# Shaping a minibinder against S-adenosylmethionine decarboxylase proenzyme

How do you cover a β-sheet face on which valines and glycines lie among aromatic rings, histidines and acids? A binder has to bury the greasy patches without stranding polar groups. That was the problem posed by S-adenosylmethionine decarboxylase proenzyme from *Conexivisphaera calida*. All structures here were computer models, and all binding outcomes were predictions drawn from them, not measurements.

Target sequence: MPQDVLRDKEFLRGLLLRAAEASGSTVVGDYFYKFENDMGVTGVVVVAESHLSIHTWPEYGYAAVDVFTCGTHTDPWRALEVLREELRPERVEVTEMTRGILEQLSLAE

Starting binder: GLSKKMREEFLKAFREILEFIKNKRPEIFDAFAKSQYDYLGYLAGKGKITEEDAQELYKEMIKIYKEVKNN

Here is the predicted structure of the unmutated complex.
Amino acid sequence: MPQDVLRDKEFLRGLLLRAAEASGSTVVGDYFYKFENDMGVTGVVVVAESHLSIHTWPEYGYAAVDVFTCGTHTDPWRALEVLREELRPERVEVTEMTRGILEQLSLAE
Amino acid sequence: GLSKKMREEFLKAFREILEFIKNKRPEIFDAFAKSQYDYLGYLAGKGKITEEDAQELYKEMIKIYKEVKNN
Repeated sequence: MPQDVLRDKEFLRGLLLRAAEASGSTVVGDYFYKFENDMGVTGVVVVAESHLSIHTWPEYGYAAVDVFTCGTHTDPWRALEVLREELRPERVEVTEMTRGILEQLSLAE
Repeated sequence: GLSKKMREEFLKAFREILEFIKNKRPEIFDAFAKSQYDYLGYLAGKGKITEEDAQELYKEMIKIYKEVKNN
């Protein structure tokens, strides 16, 4: 994984927007917050009735993405494909935390 | 454990994003907040933060949630 992408708010914004689009979601808006001292980025992409969120921890080489979709025509696994292709993580852990409504993805560098 | 600065930045991000969602798409306000509480549980369960860190963050996030919701 390119070392500085986890600190790059604009790259992460574009990444999460592309992941949302790949899942078949309609983007309504987004908001990204970069932590002081390059400690990380937290952001959300709001889609029609749900969201995708990201938290990065560059010090530990972590990115955690939460993909929450509510439609029968959306596919959160397509969002995972985009994340894997663009972040190129060394390890990916996927945890399905709710009864098909919320999927939480954890990507390690 | 989480550093004091990391905790402060996480909570500030949470507040700013909640304010954004309340203004832009209030329908997902509760669902977003819940997903972030679940994220803390995930981190603690994986040992990325301590249970104490998670409980302290959760308490602060509830306060922020109520402040933003009632504003």

The 71-residue binder laid its first two helices across the sheet and served as the first lead. Every change below was made in the binder.

## Round 1: arginine in place of Met6, leucine in place of Ile21, glycine in place of Ser35

The calculation strongly disfavored this variant, which had no reliable pose. Met6, in helix 1, had rested against target Phe35 and Met39, an oily spot for a charge. Ser35, in helix 2, had hydrogen-bonded to target His51, which a glycine has no side chain to do. Ile21 had only grazed the target.

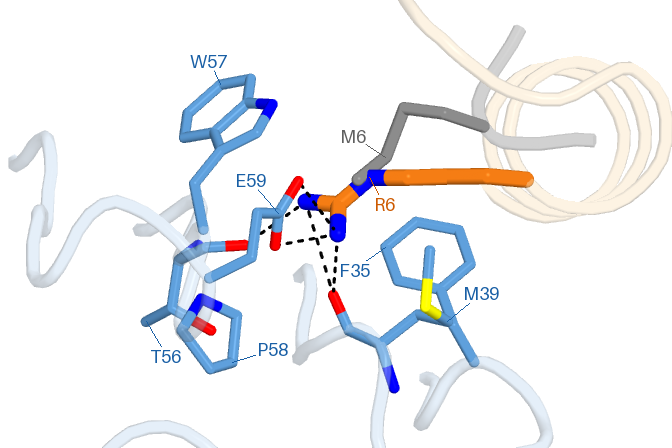
Arginine in place of Met6 near target Phe35 and Met39, with the old side chain gray, the new one orange and target residues blue. Here and below, any dashes link polar atoms that lie close in one sampled model; only those that persist from model to model count as bonds in the text.

## Round 2: tyrosine in place of Lys5, asparagine in place of Phe32, alanine in place of Tyr42

Predicted affinity decreased sharply. Tyr5 traded a salt bridge with target Glu36 for a hydrogen bond. In helix 2, Asn32 hydrogen-bonded to target His51 but gave up contact with Val44, while Ala42 lost the tyrosine's hold on target Gln104 and Ser106. Removing two rings probably left the sheet poorly covered.

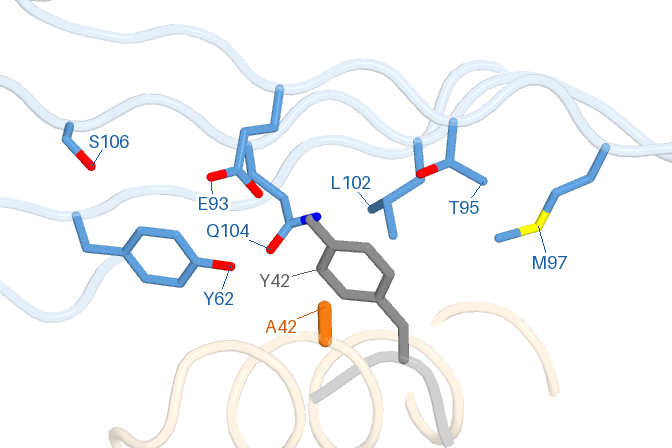
Alanine in place of Tyr42 near target Tyr62, Gln104 and Ser106.

## Round 3: tyrosine in place of Lys5, aspartate in place of Glu9, leucine in place of Phe20

These helix 1 changes were far inferior by the score, and the docking became uncertain. Glu9 had hydrogen-bonded to target Tyr33 and the backbone of target Glu36, a span aspartate may be too short for. Phe20 had covered target Gly29, Asp30 and Tyr31.

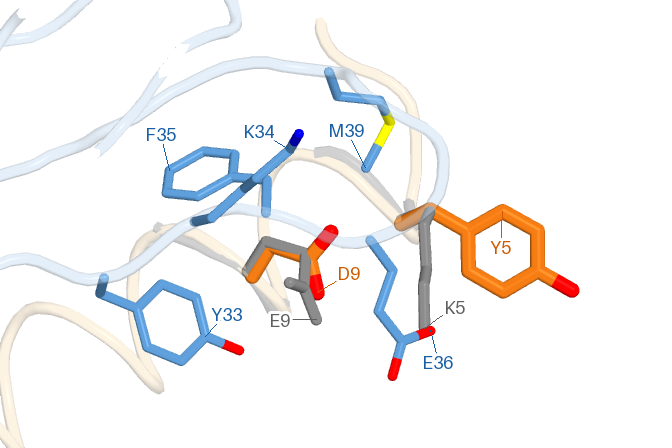
Aspartate in place of Glu9 and tyrosine in place of Lys5, overlaid on the earlier pose near target Tyr33 and Glu36.

## Round 4: phenylalanine in place of Ala13, methionine in place of Phe20

The predicted effect was strongly negative, with no dependable complex. Ala13 had nestled against target Tyr33 and Thr42, where a ring might crowd the helix. Flexible methionine may also cover target Gly29 less well than a flat ring.

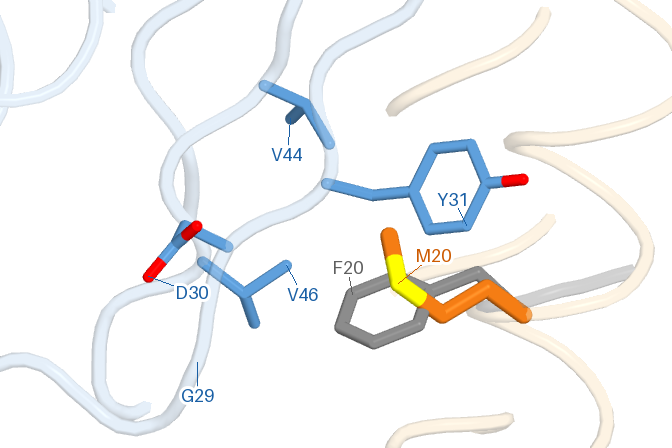
Methionine in place of Phe20, overlaid on the earlier pose near target Gly29, Asp30 and Tyr31.

## Round 5: valine in place of Ile28, glutamate in place of Ala31, glutamate in place of Gln36

This helix 2 trio was predicted to boost binding and became the current lead. Ala31 had hardly reached the target, whereas Glu31 hydrogen-bonded to target Ser50 and His51 and leaned on Phe68. Binder Val28 exchanged contact with target Val46 for His51. Binder Glu36 kept a hydrogen bond to target His55, but lost one to Ser53 and sat near the like-charged Asp66. Glu31 was a plausible source of the gain, though it was never tested alone.

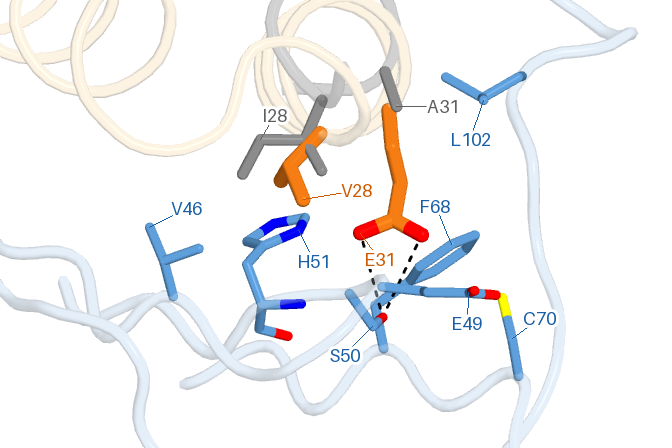
Valine in place of Ile28 and glutamate in place of Ala31 near target Ser50, His51 and Phe68.

## Round 6: aspartate in place of Glu16, asparagine in place of Lys24, arginine in place of Tyr37

Predicted affinity fell steeply, and the binder's placement became unreliable. In helix 1, Glu16 had hydrogen-bonded to target Tyr31 and Lys24 had lain against target Val28, so shorter side chains may have fallen short. Tyr37 had no lasting target contact.

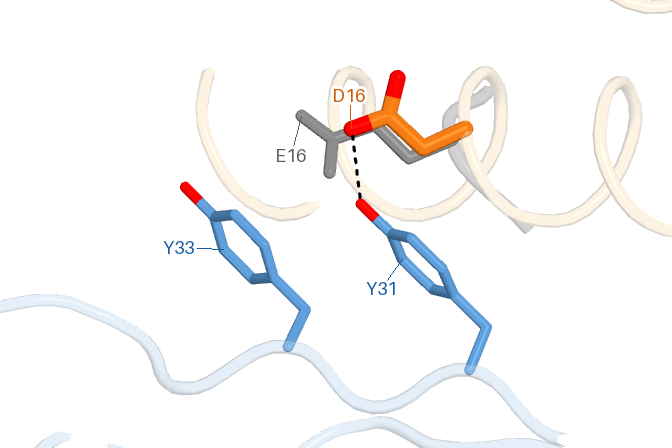
Aspartate in place of Glu16 beside target Tyr31 and Tyr33.

## Round 7: glutamine in place of Glu16, tyrosine in place of Lys24

This pair was heavily disfavored by the calculation. Yet Gln16 preserved the glutamate's contacts, and Tyr24 added a hydrogen bond to the backbone of target Val28. A few contacts slipped elsewhere, including Glu31's bond to the target His51 backbone, but nothing clearly explained so large a drop.

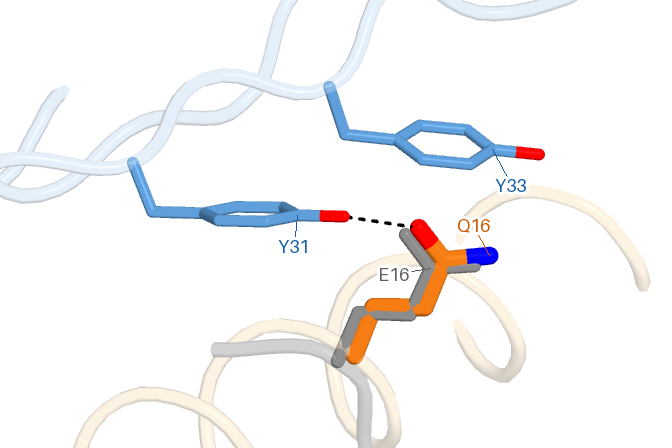
Glutamine in place of Glu16 beside target Tyr31 and Tyr33.

## Round 8: isoleucine in place of Glu31, leucine in place of Tyr42

Predicted affinity was essentially unchanged, so the current lead stayed. Ile31 lost the hydrogen bonds but still touched target Phe68. Tyr42 was by now only brushing the target, as was its replacement. New packing, including binder Leu43 on target Trp57, may have compensated, so Glu31's bonds did not appear indispensable.

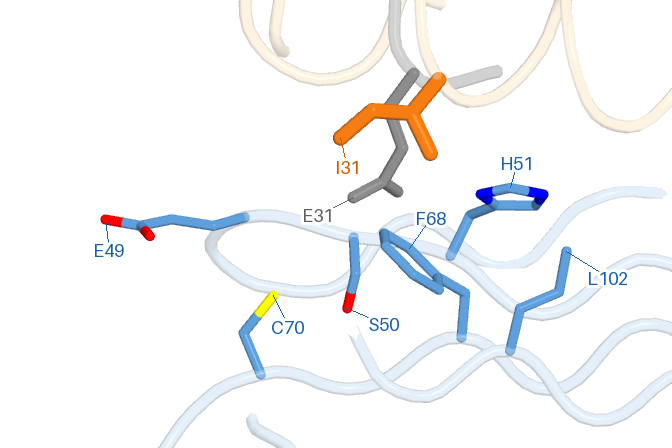
Isoleucine in place of Glu31 near target Ser50, His51 and Phe68.

## Round 9: histidine in place of Glu31, glycine in place of Ala33, glutamine in place of Tyr58

The variant was far inferior by the score. His31 still hydrogen-bonded to target Ser50, though not to His51. Neither of the other positions held a steady target contact, but glycine in helix 2 and a lost ring in helix 3 could have loosened the binder's own fold.

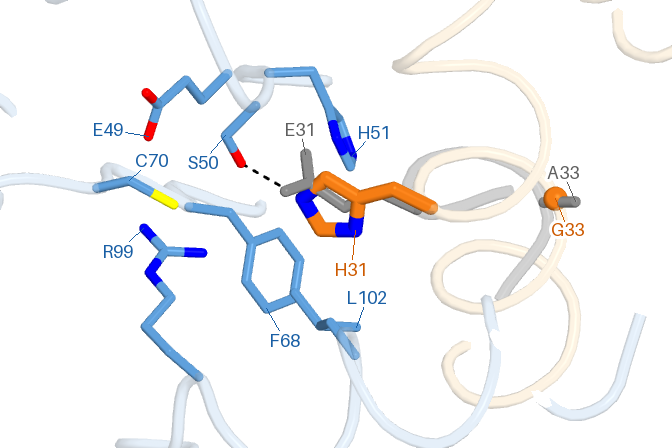
Histidine in place of Glu31 and glycine in place of Ala33, with target Ser50, His51 and Phe68.

## Round 10: alanine in place of Arg25, glutamate in place of Tyr42

The predicted effect was positive, and both changes were carried into the current lead. Glu42 hydrogen-bonded to target Gln104, whose amide is a natural partner for a carboxylate. Ala25, in the loop after helix 1, gave up arginine's packing on target Val28 and Val46 and its bond to the Ala48 backbone. Meanwhile Phe20 reached target Val44 and Leu43 reached target Trp57, perhaps because trimming bulk let the helices settle.

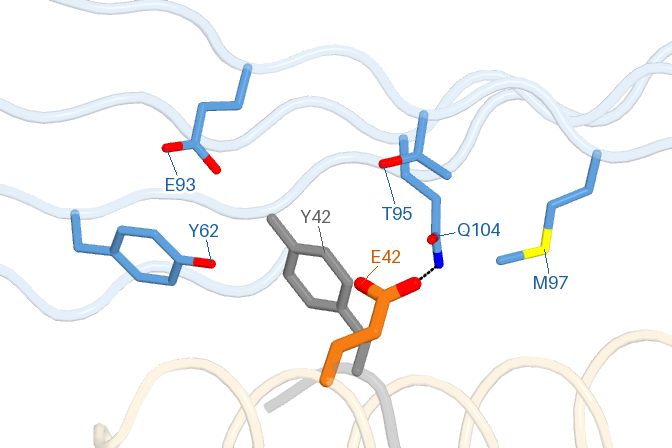
Glutamate in place of Tyr42 near target Tyr62, Glu93 and Gln104.

## Round 11: tyrosine in place of Phe20, phenylalanine in place of Val28

These changes were predicted to diminish binding greatly. Tyr20 gained a hydrogen bond to the backbone of target Asp30 but lost Val44. Phe28 reached target Val46 and Ala48 while leaving His51, and Glu31 lost its backbone bond there. The larger side chains may have shifted the fit.

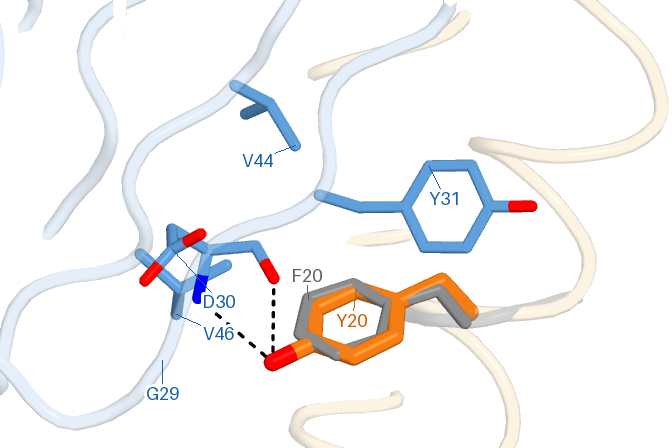
Tyrosine in place of Phe20 near target Gly29, Asp30 and Val44.

## Round 12: asparagine in place of Glu9, serine in place of Ala13, leucine in place of Lys46

Predicted affinity decreased. Asn9 kept the backbone bond to target Glu36 but no longer reached Tyr33, and Ser13 lost target Phe35 and Thr42. Leu46, in helix 2, swapped a salt bridge with target Glu93 for packing on Tyr62. Any of these losses could have contributed.

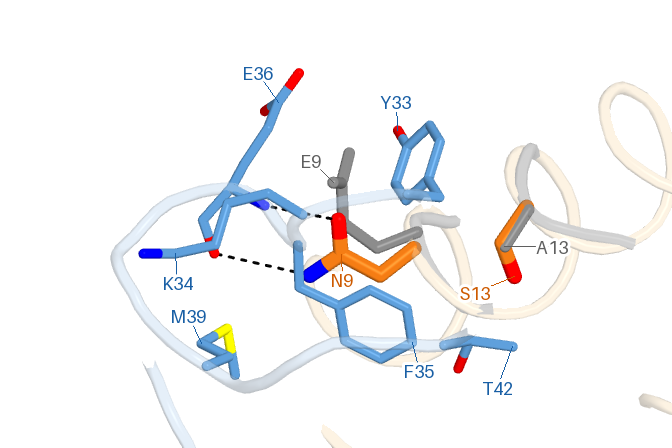
Asparagine in place of Glu9 and serine in place of Ala13 near target Tyr33, Phe35 and Thr42.

## Round 13: leucine in place of Phe32, aspartate in place of Glu36

The calculation strongly disfavored this pair and found no trustworthy pose. Phe32 had spanned target Val44 and His51, and binder Glu36 had bonded to target His55. Both replacements probably lacked the reach.

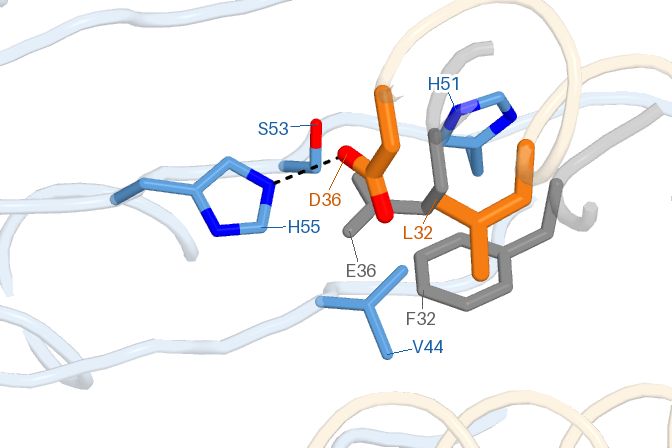
Leucine in place of Phe32 and aspartate in place of Glu36 near target Val44, His51 and His55.

## Round 14: isoleucine in place of Ala13, valine in place of Glu16, valine in place of Ile17

The predicted effect was severely negative, leaving the pose in doubt. Ile17 had covered target Tyr31, Thr42, Gly43 and Val44, and valine offers less surface. Val16 could not make glutamate's hydrogen bond, and three β-branched residues so close together may have strained helix 1.

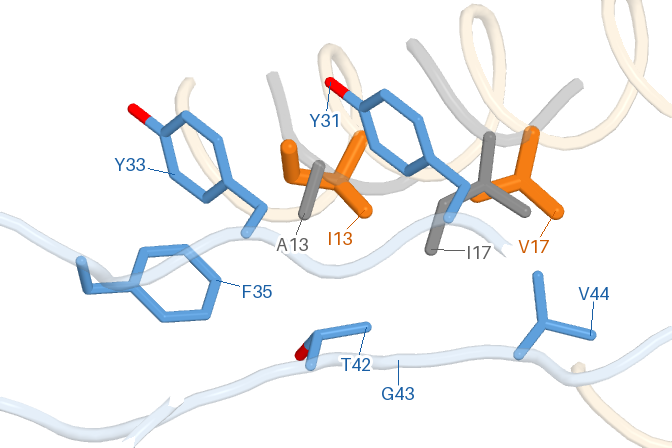
Isoleucine in place of Ala13 and valine in place of Ile17 near target Tyr33, Thr42 and Val44.

## Round 15: leucine in place of Phe20, leucine in place of Val28

Predicted affinity dropped sharply, with no convincing arrangement of the complex. Phe20's ring was gone from target Gly29 and Val44, and leucine may have fitted poorly where binder Val28 had met target Glu49, Ser50 and His51.

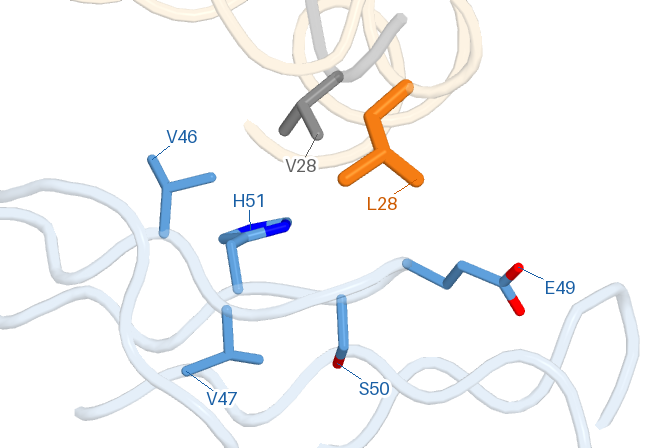
Leucine in place of binder Val28 near target Glu49, Ser50 and His51.

## Round 16: phenylalanine in place of Ala13, lysine in place of Glu42

This variant was predicted to diminish binding substantially. Phe13 reached target His55, but binder Phe10 lost that contact and Lys5 and Glu9 left target Met39, as if the ring had displaced helix 1. Lys42 did not retain the hydrogen bond to target Gln104.

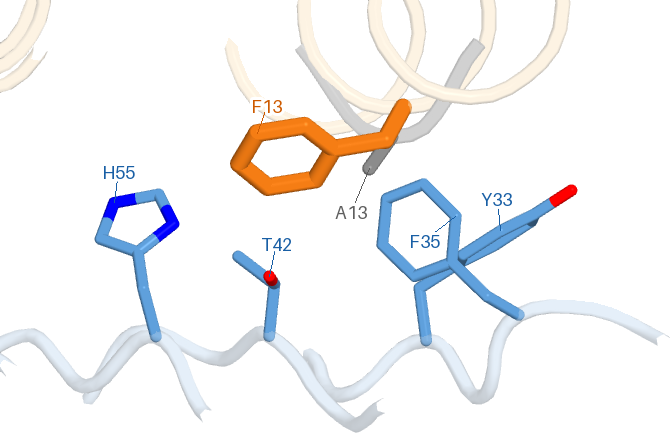
Phenylalanine in place of Ala13 near target Tyr33, Thr42 and His55.

## What this target wants from a binder

The best design came from round 10 and carried Ala25, Val28, Glu31, Glu36 and Glu42. It was far superior to the start by the score, with a confidently modeled interface.

Final binder: GLSKKMREEFLKAFREILEFIKNKAPEVFDEFAKSEYDYLGELAGKGKITEEDAQELYKEMIKIYKEVKNN

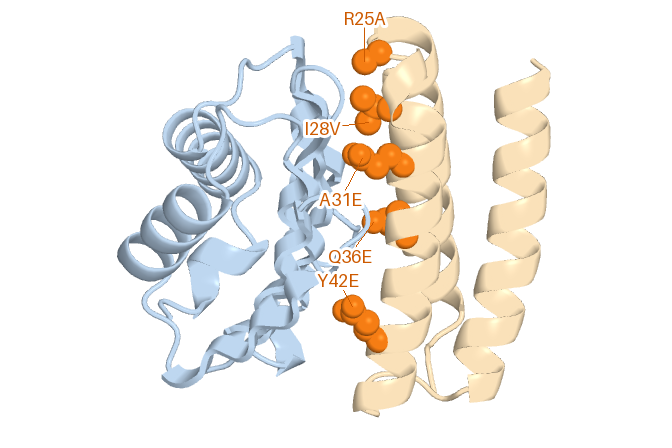
The final complex, with the target pale blue, the binder pale orange and the changed side chains as orange spheres.

Every round combined changes, so preferences at single positions are inferences. On helix 1, the predictions favor a small Ala13 against target Tyr33 and Thr42, with hydrophobic Ile17 and Phe20 over the strands around target Gly29 and Val44. Full-length glutamates at binder positions 9 and 16 reach the target's tyrosines, while Lys5 and Met6 hold its loop from Phe35 to Met39.

On helix 2, they favor a compact Val28, an aromatic Phe32, and hydrogen-bonding Ser35 and Glu36 facing the target's histidines. Glu31 and Glu42 offer polar contacts, though a variant with hydrophobic residues at both positions held level with the lead of its round. Lys46 pairs with target Glu93.

The predictions argue against enlarging Ala13 or binder Val28, replacing Phe20 or Phe32, shortening the contacting glutamates, and putting glycine into helix 2.